# Fitting a minibinder to BolA-like protein

A histidine on a helix of BolA-like protein sits at the centre of this binding site, flanked by hydrophobic side chains, several arginines and a strand. A 91-residue minibinder meets this surface with its third and fourth helices. All structures and binding effects described here come from computation, not experiment.

Target sequence: MSVARGVYSARIREKLTQALNPSRLVLIDESHKHAGHREDSGLGETHFRLEIVSSSFEGERLVARHRKVYDILKEELEERVHALSLSTRTPEEAPEEAPEEAPKEAPQKGTE

Starting binder: MREKYEALYRRMNAILAKPEPLIEDAKAALRDAIGRAEGPFRDMAETLLEYLEEMQAANGGGPVLKPMQLALFKSAFEEMMQRAFEYLRRQ

Co-folded model of the target and the binder:
Amino acid sequence: MSVARGVYSARIREKLTQALNPSRLVLIDESHKHAGHREDSGLGETHFRLEIVSSSFEGERLVARHRKVYDILKEELEERVHALSLSTRTPEEAPEEAPEEAPKEAPQKGTE
Amino acid sequence: MREKYEALYRRMNAILAKPEPLIEDAKAALRDAIGRAEGPFRDMAETLLEYLEEMQAANGGGPVLKPMQLALFKSAFEEMMQRAFEYLRRQ
């Protein structure tokens, strides 16, 4: 349990760390929130939320940042991951604030 | 102002949830919202509009967002809206 975060979670974390050298990286498996994707076949790992703070996003607009992440994770997206929810910030754009923890439902992700 | 961003969020999610999301519907939703945009929201929304125009040209004028185009647009739109709501909470 404690070590079984899943093969794709480990690959995603490693690839993003190596490619973006983020100052902050939060990776959450949200597969349990989607109908028809129960963990009856294994560990889920089909829907991830990623919060990435990296200076490598400086000078890039949101679509370019998201394209970069999708390119880095192309294999994982082809093999298992169906969807990514991304937050892609530079250190200057990032609030100093710590990780938030309850992005459950909500009409517009009204995270506190 | 918050009501306007909430309306955009709902309108865009409805557009993107259709089996064949129309590029012109997404552009119209963004244009309507930009007319009253403030701060970094306007710049981000204009960038999304440019992306939609690129996708329409890539489709040879075809009106529908293709699966990869939709995934990227949806992903970027979600982050734009998160930032817009953060901005409003600071007000």
């Amino acid at each position: 349990m404690s070590v079984a975060r899943g093969v794709y979670s480990a690959r995603i974390r490693e690839k993003l760390t190596q490619a973006l050298n983020p100052s902050r990286l939060v990776l959450i498996d949200e597969s349990h929130k989607h109908a028809g994707h129960r963990e009856d076949s294994g560990l889920g790992e089909t829907h991830f939320r990623l919060e990435i703070v990296s200076s490598s996003f400086e000078g890039e607009r949101l679509v370019a940042r998201h394209r970069k992440v999708y390119d880095i994770l192309k294999e994982e997206l082809e093999e298992r991951v169906h969807a990514l929810s991304l937050s892609t910030r530079t250190p200057e754009e990032a609030p100093e604030e710590a990780p938030e923890e309850a992005p459950k439902e909500a009409p517009q992700k009204g995270t506190e | 102002m918050r009501e306007k961003y909430e309306a955009l969020y709902r309108r865009m999610n409805a557009i993107l949830a259709k089996p064949e999301p129309l590029i012109e519907d997404a552009k119209a939703a963004l244009r309507d919202a930009i007319g009253r945009a403030e701060g970094p929201f306007r710049d981000m929304a204009e960038t999304l509009l440019e992306y939609l125009e690129e996708m329409q040209a890539a489709n040879g004028g075809g009106p529908v967002l293709k699966p990869m185009q939709l995934a990227l647009f949806k992903s970027a739109f979600e982050e734009m809206m998160q930032r817009a709501f953060e901005y409003l909470r600071r007000q």

Initially, the binder's helix 4 crosses that histidine, target His66, while helix 3 lies against target Arg61 and Val63. Each mutant is made from, and compared with, the best binder so far, called the incumbent.

## Ala76Val

The Ala76Val mutant is predicted to be a better binder than the starting design. On helix 4, alanine touches target Val63 and hydrogen-bonds to His66 through its backbone. Valine keeps both contacts and also rests against His66. The pose shifts, bringing binder Met80 onto target Leu62, so the gain may reflect repositioning as well as added surface. This mutant becomes the incumbent.

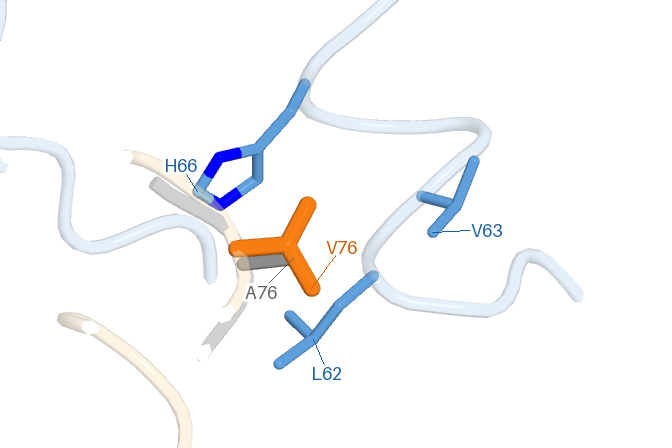
Ala76Val, with the old side chain in gray, the new one in orange, and target Leu62, Val63 and His66 in blue. Throughout, dashed lines are the polar contacts of just the one model drawn; only those that persist from model to model count as bonds in the text.

## Arg42Lys/Val76Ala/Arg83Lys

What Arg42Lys/Val76Ala/Arg83Lys produces is much weaker predicted binding. No reliable pose emerges. Binder Arg42 has no steady contact to lose, so suspicion falls on the loss of Val76 and of Arg83, which bonds to target Thr88 and Glu93.

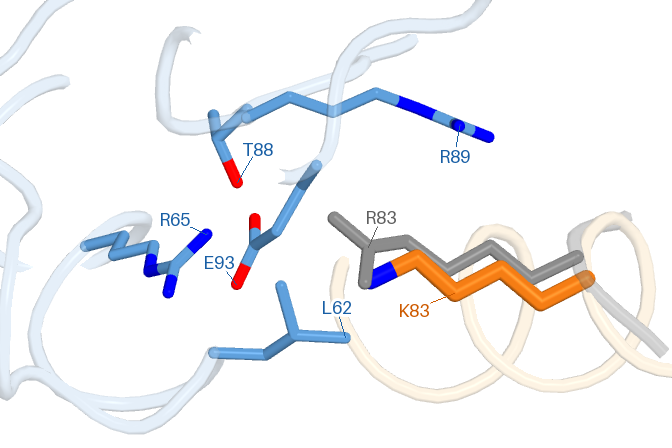
Arg83Lys, laid onto the incumbent's pose, with target Thr88, Arg89 and Glu93.

## Tyr51Lys/Met80Trp

If Tyr51Lys/Met80Trp is introduced, binding is expected to weaken sharply. Lysine on helix 3 still touches target Val63, as tyrosine does, but brings a positive charge near Arg67. Tryptophan only grazes target Leu62, where methionine packs, and the pose shifts. Repulsion and poorer fit may both contribute.

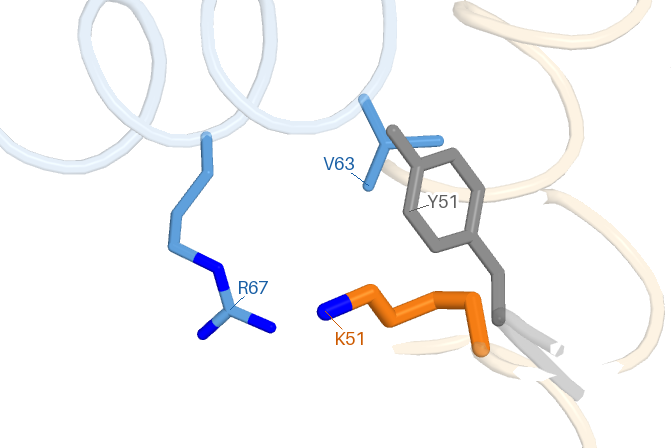
Tyr51Lys with target Val63 and Arg67.

## Val76Ala/Glu79Lys/Arg83Met

The Val76Ala/Glu79Lys/Arg83Met mutant is predicted to perform far worse than the incumbent. It cannot be placed with confidence. The edits remove helix 4 side chains that engage target Val63, His66, Thr88 and Glu93, and no single loss can be blamed.

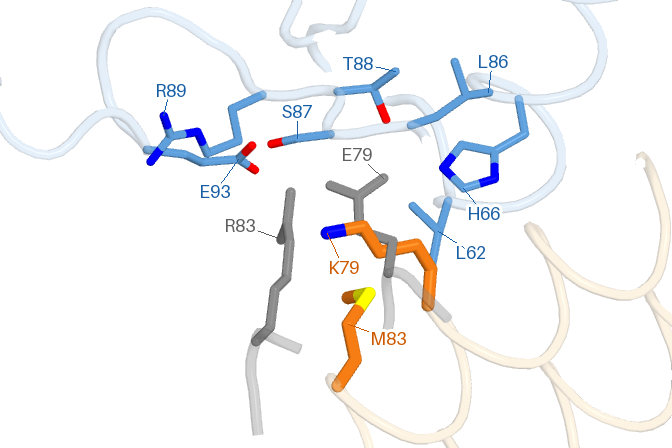
Glu79Lys and Arg83Met with target His66, Thr88, Arg89 and Glu93.

## Thr47Glu/Ala71Met

Thr47Glu/Ala71Met is expected to strengthen the complex. On helix 3, threonine hydrogen-bonds to target Arg61, whereas glutamate reaches the backbone of Leu62 and Val63. These residues begin a target helix, where exposed amide groups typically welcome a carboxylate.

On helix 4, methionine keeps alanine's backbone bond to target Tyr70 and adds packing against Tyr70, His82 and Ala83. Either edit could supply the gain, and both are carried forward.

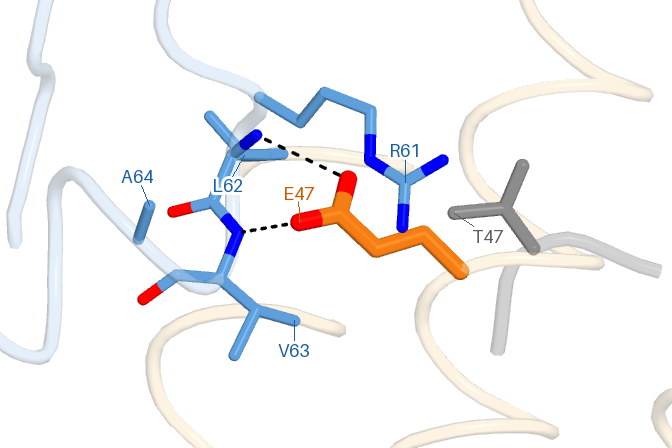
Thr47Glu with target Arg61, Leu62 and Val63.

## Leu72Phe/Glu79Lys/Arg90Pro

With Leu72Phe/Glu79Lys/Arg90Pro, predicted affinity worsens greatly. Lysine trades glutamate's hydrogen bonds to target His66 and Thr88 for one to the Leu86 backbone, and binder Glu86 loses its salt bridge to target Arg89. Phenylalanine extends leucine's packing to target Val63, while proline removes a glancing contact with Pro95. Charge reversal is a plausible cause, though it is not isolated.

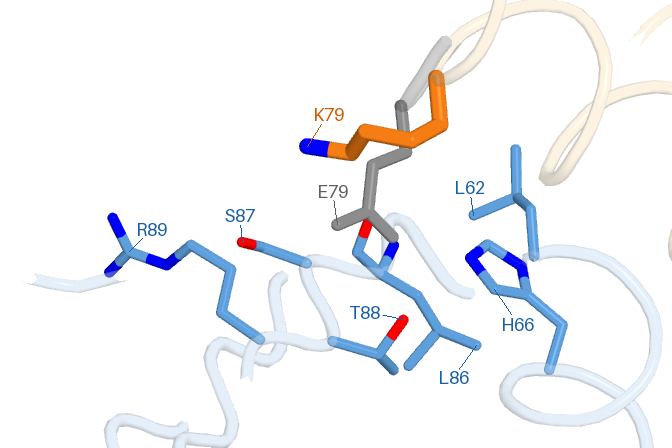
Glu79Lys with target His66, Leu86 and Thr88.

## Met71Ser/Arg83Phe

As modelled, Met71Ser/Arg83Phe looks neither better nor worse than the incumbent and is not kept. Serine gives up target His82 and Ala83 but adds a hydrogen bond to Tyr70. Phenylalanine abandons arginine's bonds to target Thr88 and Glu93 and leans on Arg89, which now pairs with binder Glu79. Gains and losses may cancel.

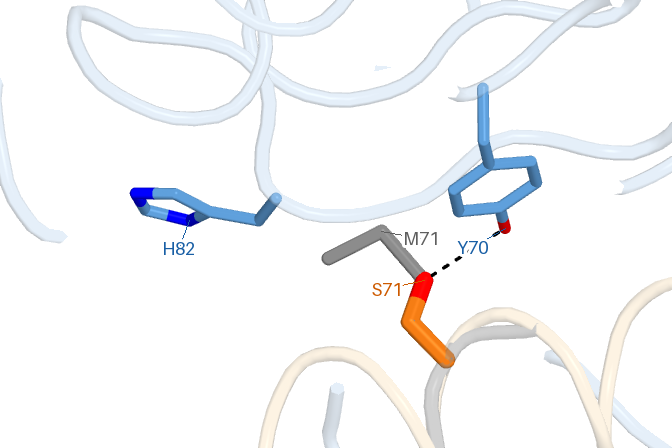
Met71Ser with target Tyr70 and His82.

## Glu47Ile/Arg83Tyr

Glu47Ile/Arg83Tyr produces much weaker computed binding. Isoleucine's side chain cannot hydrogen-bond to the backbone of target Leu62 and Val63, and binder Glu50 loses its salt bridge to target Arg61. Tyrosine exchanges arginine's polar contacts for packing against target Leu62 and Arg89. Since the previous mutant tolerates a ring there, Glu47Ile is the likelier cause.

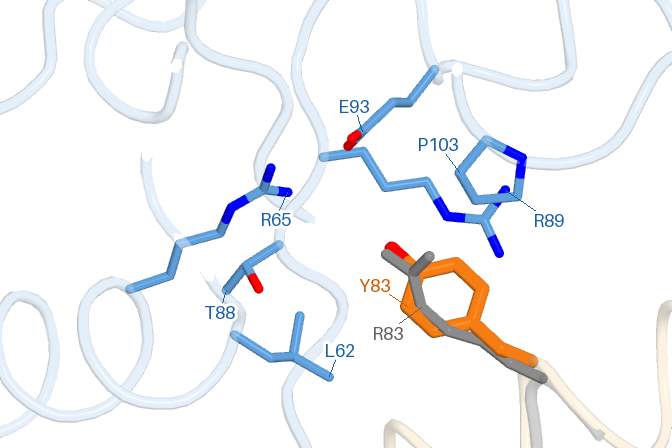
Arg83Tyr with target Leu62, Thr88, Arg89 and Glu93.

## Met68Arg

If Met68Arg is introduced, predicted binding stays about the same, and the incumbent stands. Methionine on helix 4 touches target Leu77, while arginine finds no steady partner. Binder Met71 also slips off target His82 and Ala83. The contacts do not explain why these losses cost so little.

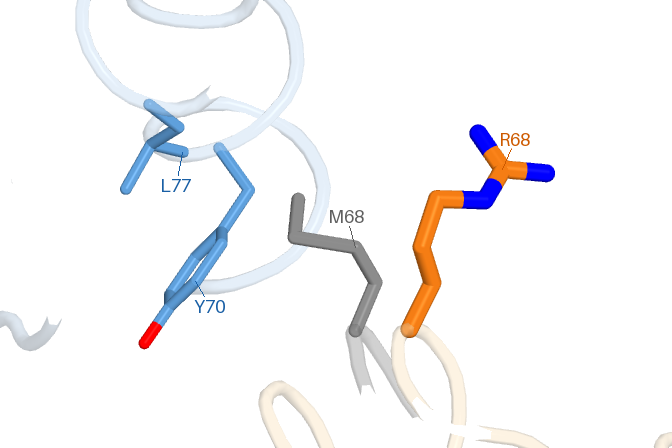
Met68Arg with target Tyr70 and Leu77.

## Val76Ile/Glu79Leu

Against the target, Val76Ile/Glu79Leu is predicted to perform far worse than the incumbent. Isoleucine touches the same residues as valine. Leucine rests against target His66 but cannot reproduce glutamate's hydrogen bonds to His66 and Thr88. That loss probably matters most, although crowding by isoleucine is not excluded.

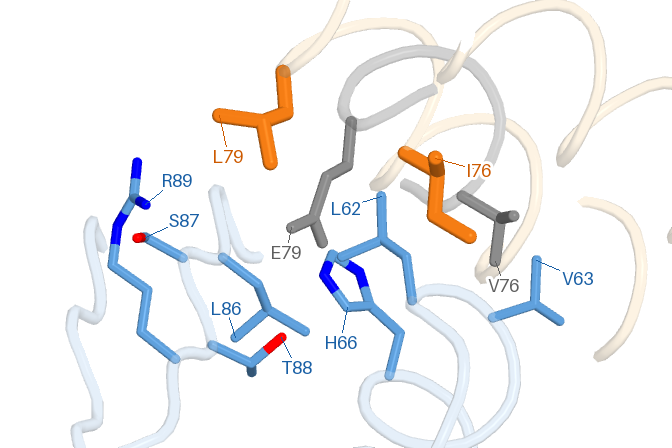
Glu79Leu and Val76Ile with target Leu62, Val63, His66 and Thr88.

## Met71Tyr/Leu72Ser/Met80Gly

Met71Tyr/Leu72Ser/Met80Gly is expected to weaken the complex severely. Binder Leu72 spans target His66, Arg67 and Tyr70, of which serine reaches only Tyr70. The new tyrosine retains methionine's packing only at target His82. Glycine changes little at the interface but may destabilize helix 4, compounding the lost packing.

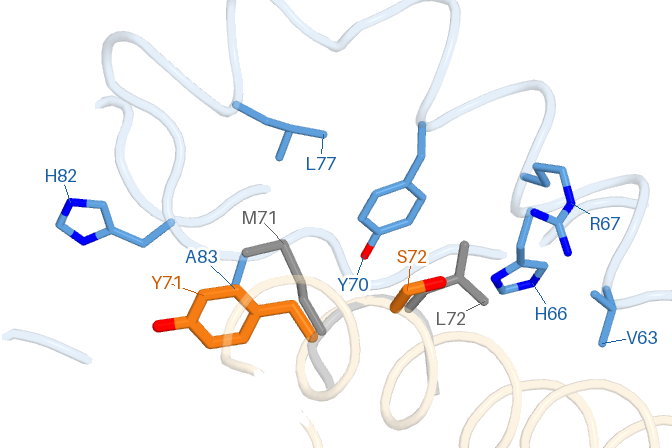
Met71Tyr and Leu72Ser with target His66, Arg67, Tyr70 and His82.

## Glu79Ser

With Glu79Ser, computed affinity worsens. Serine still touches target Leu62 but appears too short to bridge His66 on the helix and Thr88 on the strand. Binder Ser75 also loses its bond to target Tyr70. This lone edit isolates the value of the glutamate.

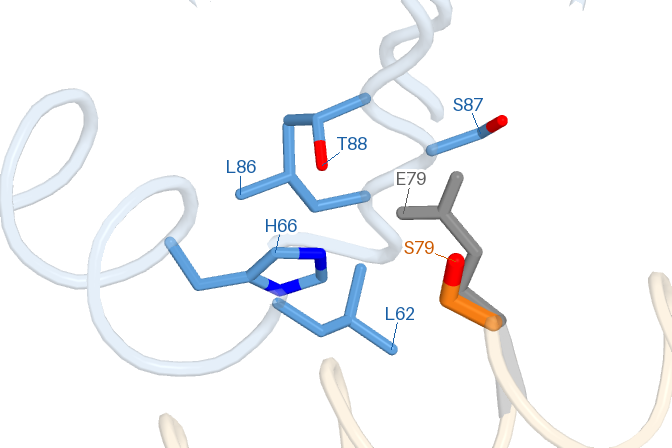
Glu79Ser with target Leu62, His66 and Thr88.

## Met55Asp

In the model, Met55Asp looks like a worse binder than the incumbent. Methionine on helix 3 only brushes target Arg67, and aspartate makes no lasting contact. The harm may be indirect, since binder Met68 loses target Leu77 and binder Met71 loses target His82 and Ala83.

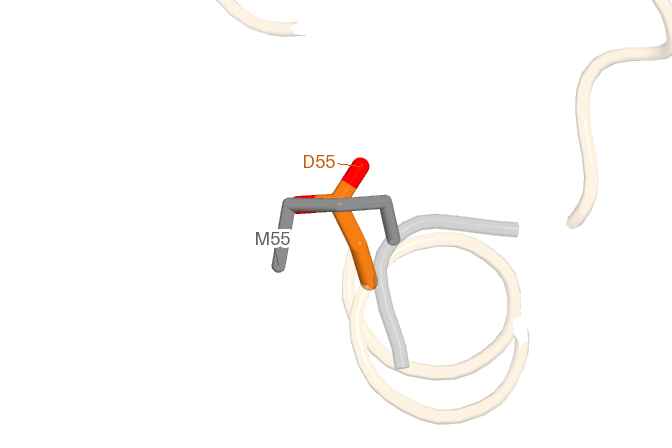
Met55Asp, with no target residue near enough to draw.

## Glu50Lys/Arg83Lys

What Glu50Lys/Arg83Lys produces is weaker predicted binding. The first lysine forfeits the salt bridge to target Arg61. The second, despite conserving charge, loses arginine's bonds to target Glu93 and the Thr88 backbone. Their shares of the cost cannot be separated.

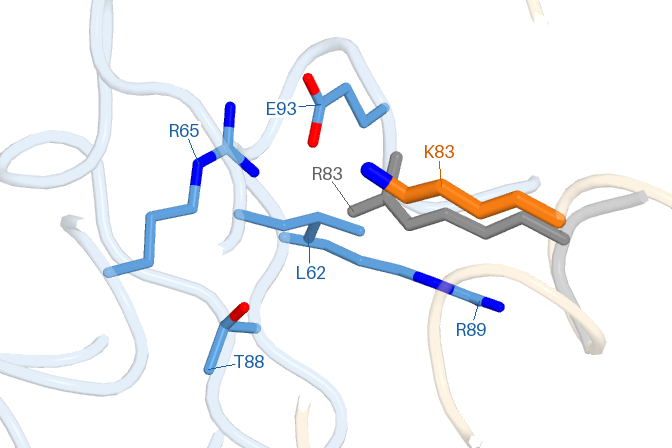
Arg83Lys with target Leu62, Thr88 and Glu93.

## Tyr51Trp/Glu79Ile

If Tyr51Trp/Glu79Ile is introduced, binding is predicted to weaken greatly. Without a dependable pose, any explanation is tentative. Isoleucine removes the carboxylate that links target His66 and Thr88, and tryptophan may fit poorly where tyrosine meets Val63 and Arg67.

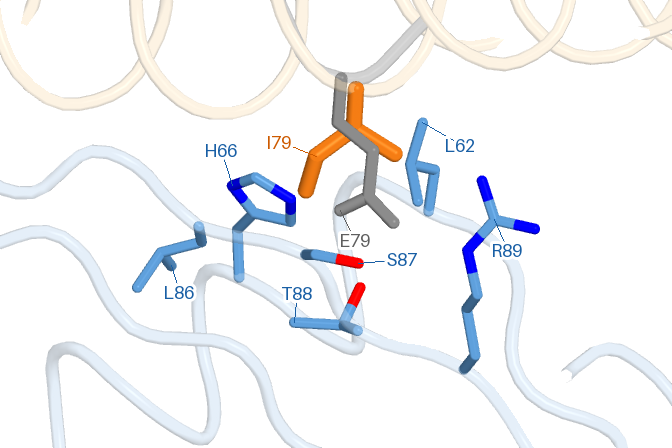
Glu79Ile, laid onto the incumbent's pose, with target His66 and Thr88.

## Ala26Met/Glu47Asp/Val76Ala

Ala26Met/Glu47Asp/Val76Ala is expected to strengthen the complex. Aspartate preserves the bonds to the backbone of target Leu62 and Val63 with a shorter side chain, perhaps drawing helix 3 closer. Consistent with this, binder Asp43 gains a salt bridge and a backbone hydrogen bond to target Arg61, and binder Leu48 meets target Val63.

Alanine gives up valine's contact with target Val63 but restores a backbone bond to His66, so valine's earlier advantage may depend on context. Binder Met26, on helix 2, makes no steady target contact. No edit can be credited alone, and all three pass into the new incumbent.

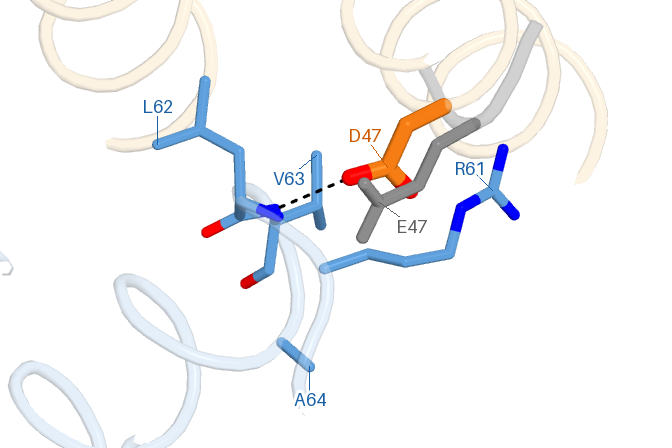
Glu47Asp with target Arg61, Leu62 and Val63.

## Asp47Leu/Met68Arg

With Asp47Leu/Met68Arg, predicted affinity falls steeply. Leucine touches target Arg61 but loses the bonds to Leu62 and Val63. The pose shifts, and binder Asp43 and Met44 disengage. Arginine gives up methionine's packing on target Tyr70 and Leu77, but that edit alone is neutral in the earlier incumbent, which points to the missing carboxylate.

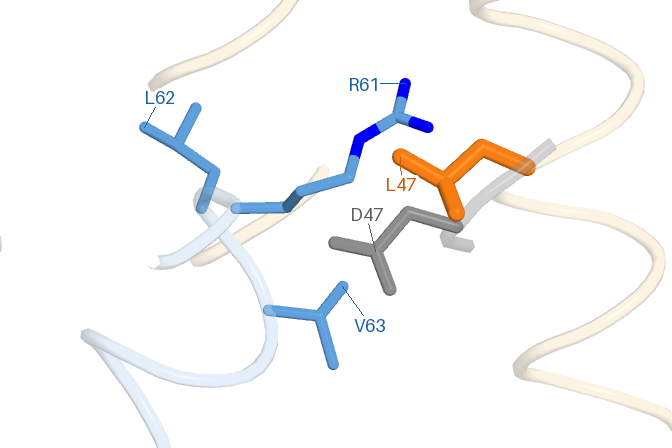
Asp47Leu with target Arg61, Leu62 and Val63.

## Glu46Gln/Met55Trp

The Glu46Gln/Met55Trp mutant is predicted to bind neither better nor worse than the incumbent and is not kept. Glutamine, like glutamate, merely skims target Arg61, and tryptophan loses methionine's faint contact with Arg67. Binder Asp43 and Glu54 lose their salt bridges to those arginines, suggesting that these pairings are dispensable.

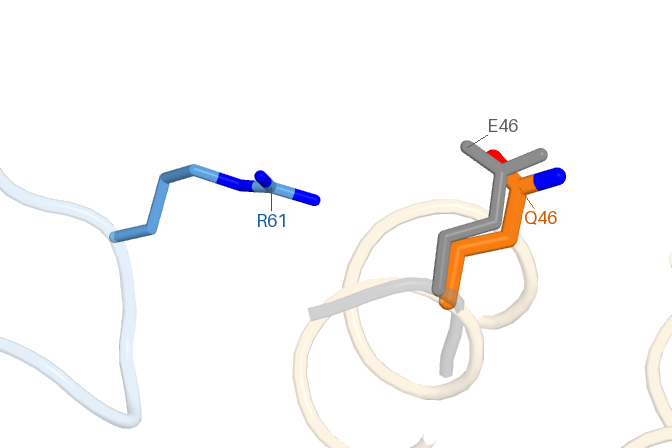
Glu46Gln with target Arg61.

## Met68Lys/Leu72Phe/Glu79Asp

Met68Lys/Leu72Phe/Glu79Asp produces weaker modelled binding. Aspartate keeps glutamate's hydrogen bonds to target His66 and Thr88, and phenylalanine adds contact with Val63. Binder Ser75 gains bonds to the target strand, but Lys68 has no steady partner and Met71 leaves target Tyr70. Helix 4 may be settling differently, though the contacts single out no culprit.

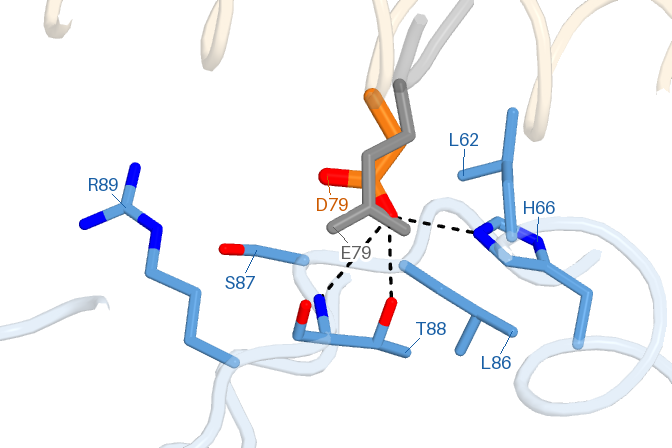
Glu79Asp with target His66, Leu86, Ser87 and Thr88.

## The resulting design and the target's preferences

The best design is the Ala26Met/Glu47Asp/Val76Ala mutant, whose net changes from the start are Ala26Met/Thr47Asp/Ala71Met. It is predicted to bind far better than the starting binder, with a confidently modelled interface.

Final binder: MREKYEALYRRMNAILAKPEPLIEDMKAALRDAIGRAEGPFRDMAEDLLEYLEEMQAANGGGPVLKPMQLMLFKSAFEEMMQRAFEYLRRQ

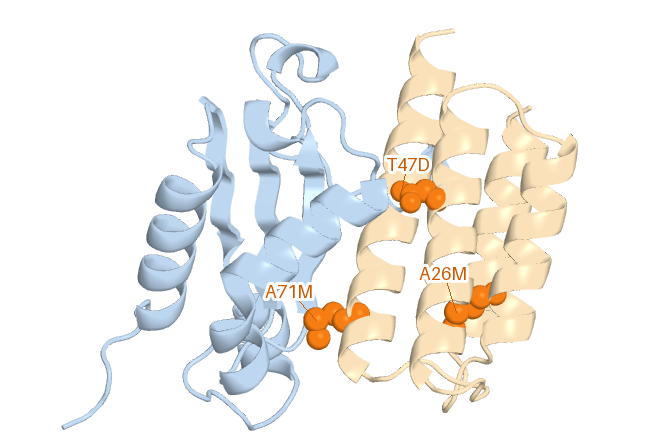
The final complex, with the target pale blue, the binder pale orange and side chains that differ from the start as orange spheres.

The predictions favor two carboxylate anchors on the binder. One, at position 47, caps the target helix at Leu62 and Val63. Glutamate and aspartate both make these bonds, and the best design uses aspartate. The other, Glu79, links target His66 to Thr88.

Between the anchors, the favored binder lays Tyr51 and Leu72 across target Val63, His66, Arg67 and Tyr70, with a compact alanine or valine at position 76. At the edges it keeps Glu50 opposite target Arg61 and Met71 against target Tyr70. Binder positions 46, 68, 71 and 83 tolerate some substitution.

The predictions disfavor hydrophobic replacements for either anchor, serine or lysine at 79, and aspartate at 55. Lysine at 50 or 51, facing the target's arginines, and serine at 72 also look best avoided. Of these warnings, only Glu79Ser and Met55Asp rest on edits made alone.